# Designing a minibinder for MraZ

The target was the transcriptional regulator MraZ from a Gammaproteobacteria bacterium.

Target sequence: MFQGVTHLTLDDKGRFAMPSRFRDEILASCDGLLTLTVDPDQCMLIYPRPVWEPIREHLMSATNMDPYVRRLQRTVGGYAEDCDMSRQGRISIPPSIRKQVGLDREVTMVGQGKKFEMWDTNLWDKKCDEWAKEDAFSGTGGEALAAFSL

Starting binder: DASAAEAIQEFVRAFREKFRSLRRELQALKEEFKRRLKAGELSAAEAAEFRREIKRLKEQIFVLRLEFESFLIEIAIFAIASSSSSSSSASSS

The two are predicted to dock like this:
């Protein structure tokens, strides 16, 4: 299970090195086979491909007209690209994903159990400050809205 | 399904409790930092340590929110499949 917050740097071609503590697990469990995509909330998602496959299947089988479901199909589904990690831990981020998420040079990667998220570091810091405010989860209305975040 | 609904409710409750606890800890730390800074009681090293811990707590809170959001997205994705098959209609209630 992937955990922790790590600051990384992209090179001028949008490539990064996966930290060594995750590299061995990714090679052992899925031979470096990854799928990259975007989240509706402007971060990149990094899945081991076996973890991604059932998600893709469920998401793409939907016939629901719910605006939130369509948004997930367009983002999580629509931007998905297979991107293999090299044995040296190198990953190239597709330009479409870099542009959509706004990844530049300084990025923050967070382990989220079965996947990673990658954020532009300036946006990451801004979000950390936003969620430090007291009113985000006060009252039932605010908590309900947060539970159904877009 | 009642078992799934109970699991979701338990997760939401645990999330709320941990979120409130971290927010209280952050607020207390910020108030102590402000008090000691105003009183001139902090060395540069101590002030830097306060700033690092405040940043760590802010990151913990955001990571907790990301964990919660990921849980909800997974539920939504797998509920899509259930809705499409409609073998367990919830509209009957």

All structures and outcomes here were computed by a prediction model, not measured.

## The acidic patch and central aromatic surface

The first candidate swapped binder Val63 to Phe, Glu69 to Lys and Leu72 to Ile. By the model's reckoning, it was a far weaker binder than the starting design, which remained the template for further swaps. Lys69 replaced a like-charge encounter with target Asp41 with salt bridges to Asp39, Asp41 and Glu117. That looked favorable, so the fault may have lain with bulky Phe63, which lost contact with target Trp124, or with Ile72.

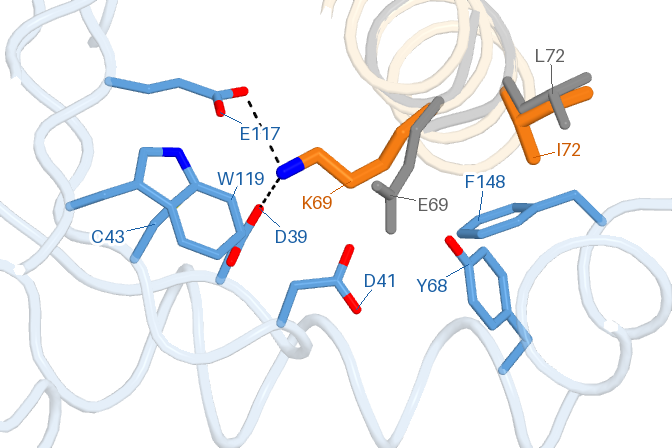
Binder Glu69 to Lys and Leu72 to Ile near target Asp39, Asp41, Glu117 and Phe148, with old side chains gray, new ones orange and target residues blue. In every panel, a dashed line is a polar contact in that particular model; the text counts only contacts that most of the models share.

Following Phe15 to Tyr, Leu26 to Ile and Ala76 to Leu, the binder was predicted to bind about as strongly as before, and the template stood. Leu76 reached target Tyr68 and Phe148, and Tyr15 hydrogen-bonded to the target's Ala136 backbone. Losses may have offset this: Ile26 left target Ala132, and binder Phe19 and Ile61 left target Trp131.

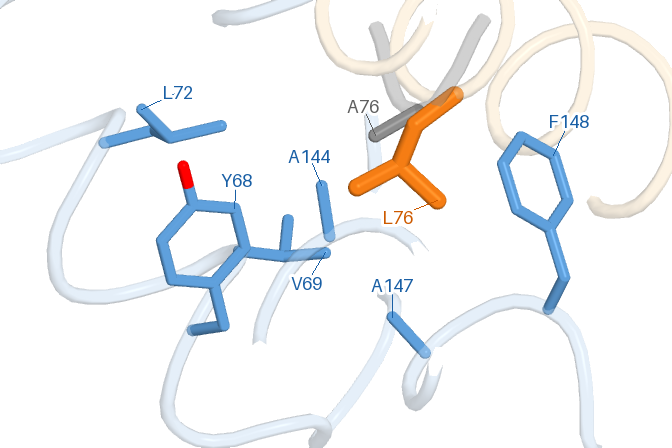
Binder Ala76 to Leu, with target Tyr68, Val69 and Phe148.

Arg65 to Tyr, Glu69 to Arg and Ala76 to Leu likely made a tighter binder, according to the model, and this became the template. Arg69 put a positive charge among target Asp39, Asp41 and Glu117, forming salt bridges. Tyr65 stayed against target Trp131 and hydrogen-bonded to the Gly141 backbone, while Leu76 nestled among target Tyr68, Val69, Ala147 and Phe148. Each was plausible chemistry, but none was tested alone.

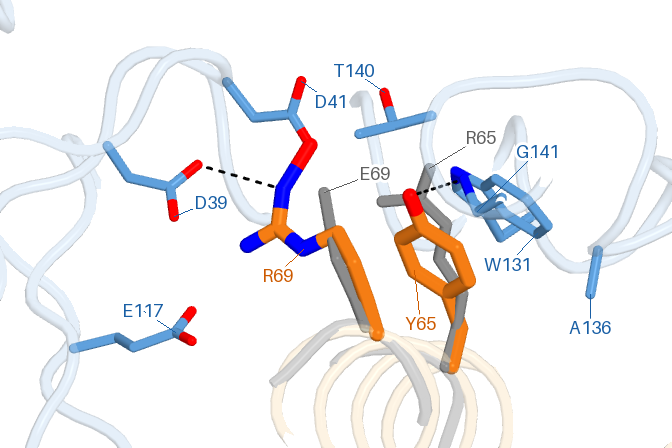
Binder Glu69 to Arg and Arg65 to Tyr, with target Asp39, Asp41, Glu117 and Trp131.

After Arg16 to Lys, Glu59 to Arg, Tyr65 to Lys and Arg69 to Ser, predicted affinity was far lower, and the swaps were dropped. Short, neutral Ser69 gave up the salt bridges, and a new one between Lys65 and target Asp41 apparently could not compensate. Arg59 also lacked the glutamate's hydrogen bond to target Trp124.

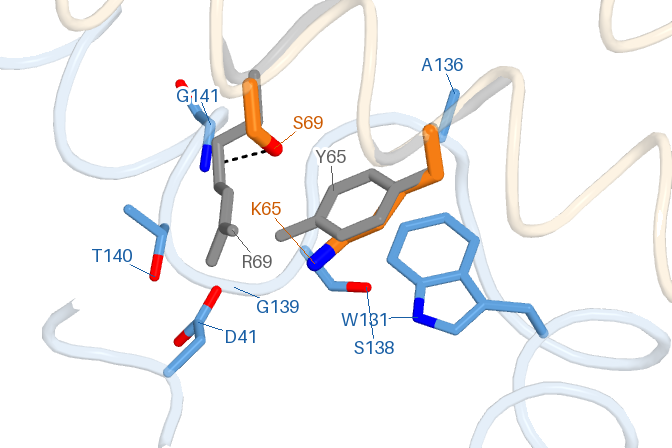
Binder Tyr65 to Lys and Arg69 to Ser, with target Asp41, Trp131 and Gly141.

The candidate with Phe15 to Leu, Arg23 to Glu, Phe62 to Trp and Phe78 to Val looked like a step backward in the prediction and was set aside. Trp62 kept the phenylalanine's target partners: Trp119, Trp124, Lys127, Cys128 and Trp131. Peripheral losses may have mattered more. Leu15 left target Phe137, Val78 left target Pro54, Ile55 and His58, and Glu23 lost the hydrogen bond to the target's Glu134 backbone.

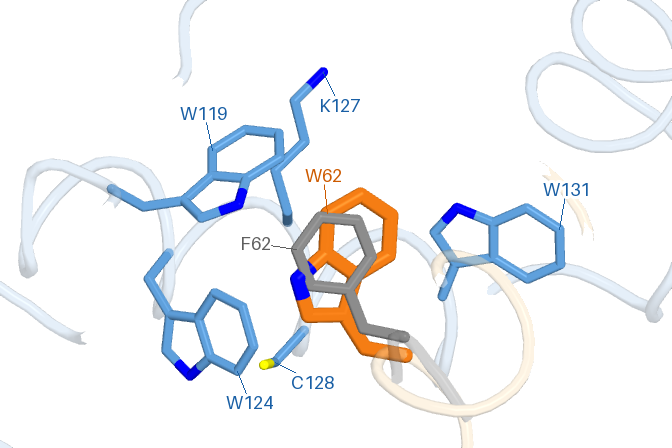
Binder Phe62 to Trp, with target Trp119, Trp124 and Trp131.

Modelling of Phe19 to Met, Leu66 to Ile and Phe78 to Leu placed the candidate about level with the template, which was retained. Ile66 stayed against target Trp119 and Trp124 and added Gln112. Met19 lost target Trp131 and Leu78 only grazed target His58, suggesting that neither original ring was essential.

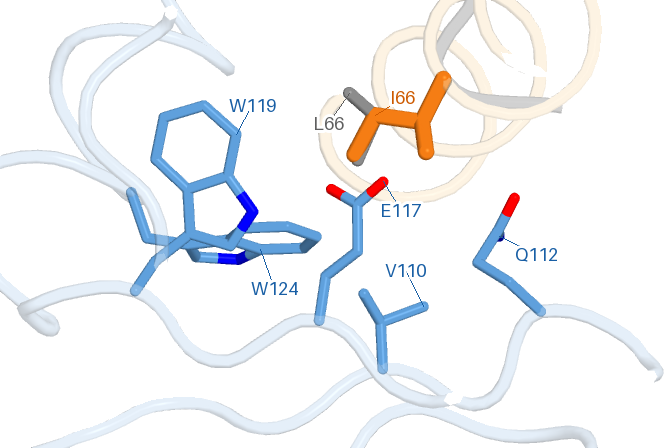
Binder Leu66 to Ile, with target Gln112, Trp119 and Trp124.

## The far end of the second helix

With Phe33 to Tyr, Ser70 to Thr, Ile73 to Phe and Leu in place of Ile80, the model reckoned the binder stronger than the template, and all these swaps were carried forward. Phe73 spanned target Leu72 and Ile55, and Leu80 moved from target Val69 to Leu59 and Ala62. Thr70 kept a hydrogen bond to target Lys115, lay against it, and traded Glu117 for Gln112. Tyr33 had no lasting target contact. Fuller coverage of the nonpolar surface may explain the gain.

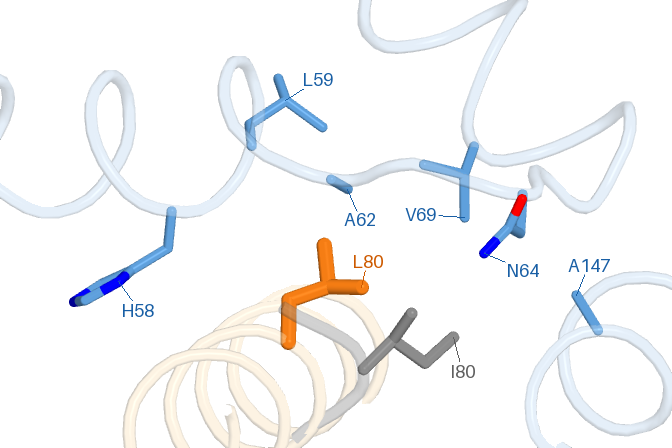
Binder Ile80 to Leu, with target Leu59, Ala62 and Val69.

Following Phe19 to Ala, Tyr65 to Gln, Phe73 to Gln and Leu80 to Tyr, predicted binding was about as strong as before, so the template stayed. Gln73 lost target Ile55 but hydrogen-bonded to Asp39 and Tyr68, perhaps substituting polar contacts for nonpolar ones. Gln65 still met target Trp131, Tyr80 shifted to target Asn64 and Val69, and Ala19 lost its hold on the target.

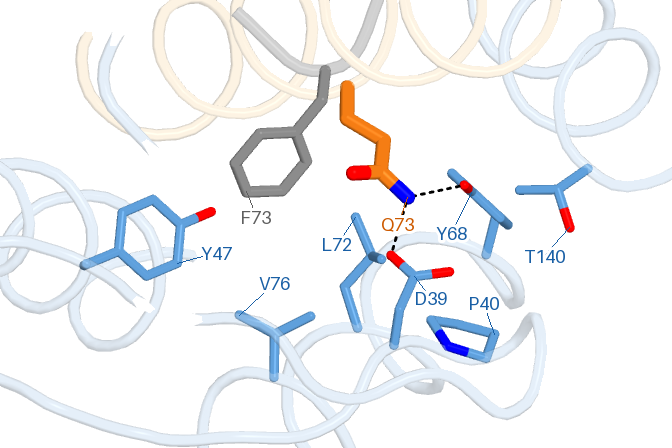
Binder Phe73 to Gln, with target Asp39, Tyr68 and Leu72.

## The target's C-terminal region and tryptophan cluster

Glu31 to Ala, Leu72 to Arg and Ala79 to Leu likely left the binder neither tighter nor looser in the model, and were not adopted. Arg72 gave up target Ala144 and Leu145, but kept Phe148 and hydrogen-bonded to Tyr68. Positions 31 and 79 had no stable target contact before or after.

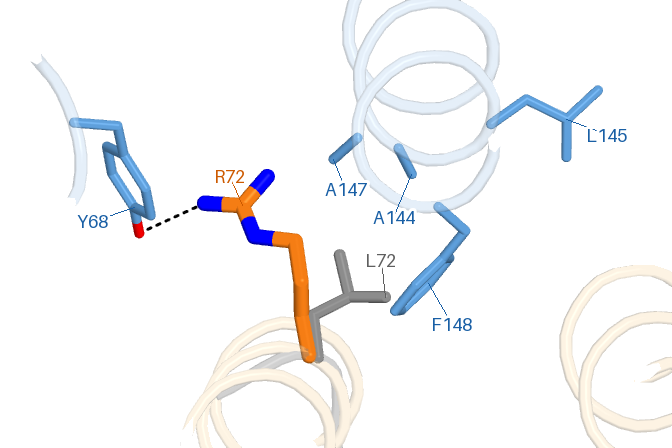
Binder Leu72 to Arg, with target Tyr68, Ala144, Leu145 and Phe148.

After Arg20 to Gln, Val63 to Ile and Leu72 to Arg, computed affinity was about the same, and the template was kept. Ile63 retained target Trp124 and added Val5 and Val110, without a net benefit. Arg72 this time lay against target Leu150, suggesting that it had no fixed partner. Position 20 stayed off the interface.

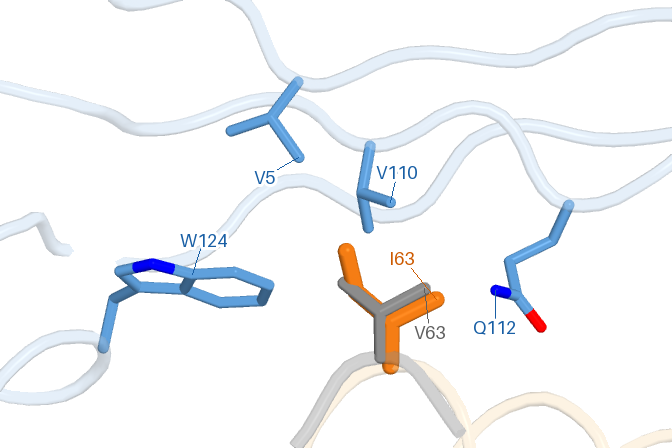
Binder Val63 to Ile, with target Val5, Val110 and Trp124.

The candidate with Arg16 to Lys, Arg23 to Tyr, Val63 to Met and Tyr65 to Met looked like a wash in the prediction and was not kept. Tyr23 hydrogen-bonded to the backbone of target Asp135 instead of Glu134, and Lys16 still touched target Phe137. Flexible Met63 and Met65 found extra neighbors while holding target Trp124 and Trp131, respectively, so the main contacts seemed preserved.

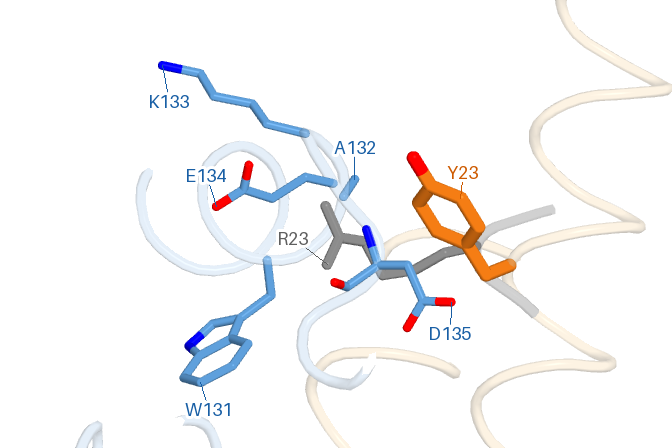
Binder Arg23 to Tyr, with target Lys133, Glu134 and Asp135.

Modelling of Phe62 to Met, Leu66 to Thr, Arg69 to Lys and Ala81 to Thr placed the candidate below the template, and it was discarded. Met62 kept the same neighbors, though it may have filled the aromatic pocket less well. Polar Thr66 left target Trp124 for Glu117 and a hydrogen bond to Gln112, while binder Glu67 lost its backbone bond to that glutamine. Lys69 kept the salt bridges, and Thr81 still met target His58. Poorer packing among the tryptophans was one plausible cause.

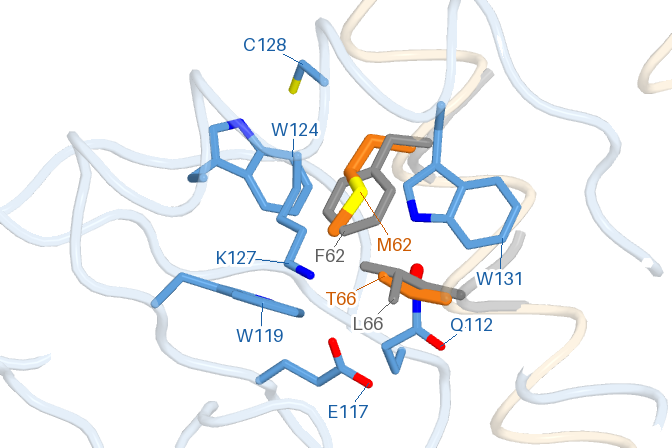
Binder Phe62 to Met and Leu66 to Thr, with target Gln112, Trp119, Trp124 and Trp131.

## The rim of the interface

By the model's reckoning, the variant with Arg23 to Thr, Phe68 to Leu and Ile75 to Ala was about as good a binder as the template, which stood. Thr23 lost the backbone hydrogen bond to target Glu134, suggesting that it was dispensable. Though smaller, Leu68 and Ala75 still reached target Phe137 and Phe148, respectively.

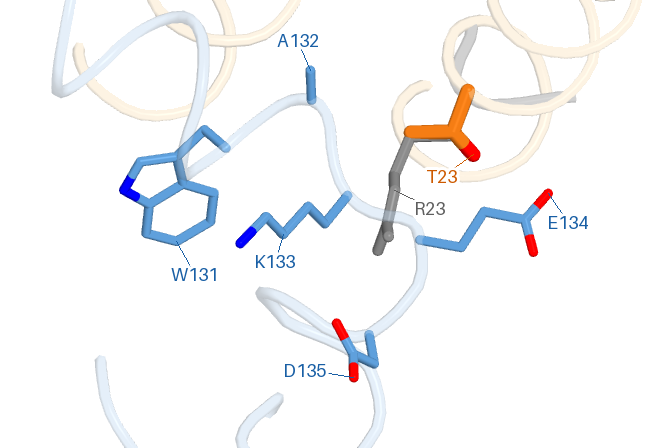
Binder Arg23 to Thr, with target Lys133 and Glu134.

Following Arg16 to Lys, Phe19 to Lys and Leu72 to Arg, the binder was expected to bind about as strongly as before, and the template was unchanged. Lys16 left target Phe137, Lys19 only brushed target Trp131 and Phe137, and Arg72 kept just target Phe148. The contacts did not explain why these losses cost so little.

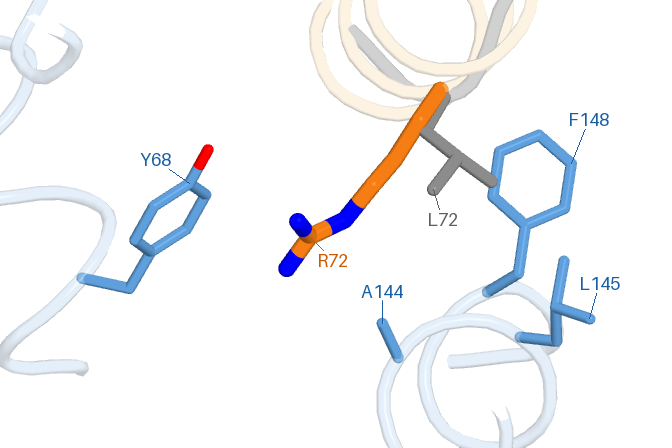
Binder Leu72 to Arg, with target Ala144, Leu145 and Phe148.

Ile61 to Val, Ser87 to Glu and Ser91 to Ala likely made the binder neither tighter nor looser, by prediction, and were not adopted. The shorter Val61 still rested on target Trp131. In the binder's tail, Glu87 merely skimmed target Thr63 and Ala91 made no lasting contact.

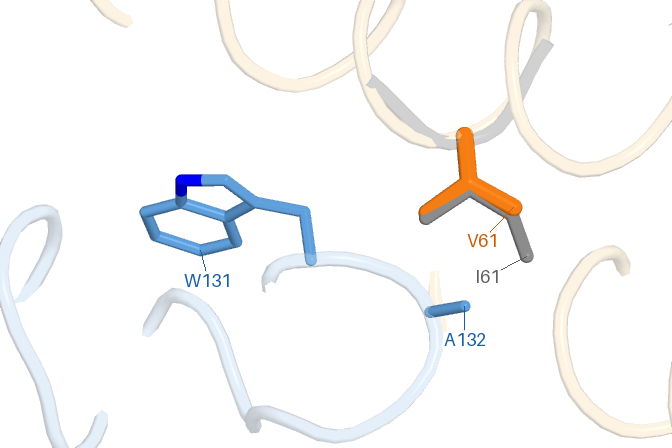
Binder Ile61 to Val, with target Trp131 and Ala132.

## What MraZ wants from a binder

The best design carried Tyr33, Tyr65, Arg69, Thr70, Phe73, Leu76 and Leu80. It was predicted to bind better than the start, with a confidently modelled interface.

Final binder: DASAAEAIQEFVRAFREKFRSLRRELQALKEEYKRRLKAGELSAAEAAEFRREIKRLKEQIFVLYLEFRTFLFEILIFALASSSSSSSSASSS

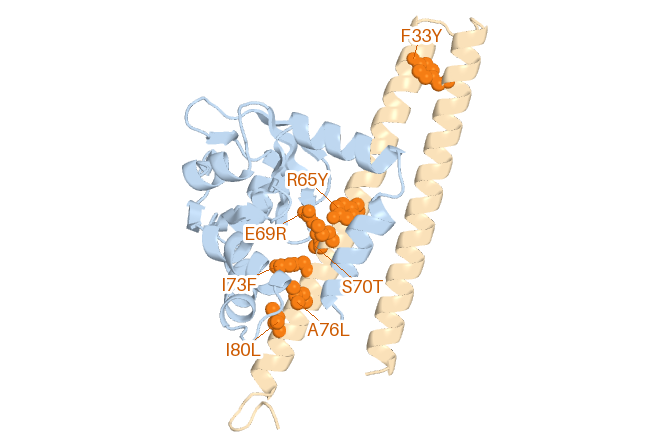
The final complex, with the target pale blue, the binder pale orange and side chains that differ from the start as orange spheres.

Swaps always came in groups, so individual preferences remain inferences. The predictions favored an interface carried by the binder's second helix, with Phe62 among target Trp119, Trp124 and Trp131, supported by aliphatic side chains at 63 and 66. They favored Arg69 facing target Asp39, Asp41 and Glu117, although salt bridges there did not guarantee a good result. Farther along, they favored Thr70 for hydrogen bonding, and Phe73, Leu76 and Leu80 over the target's nonpolar patches, with Gln73 and Tyr80 tolerated in combination.

Binder positions 19, 23, 65 and 72 accepted varied chemistry. The predictions argued for caution with Phe at 63, a polar residue at 66, loss of the positive charge at 69, or any replacement of Phe62, each of which appeared only in candidates computed to bind more weakly.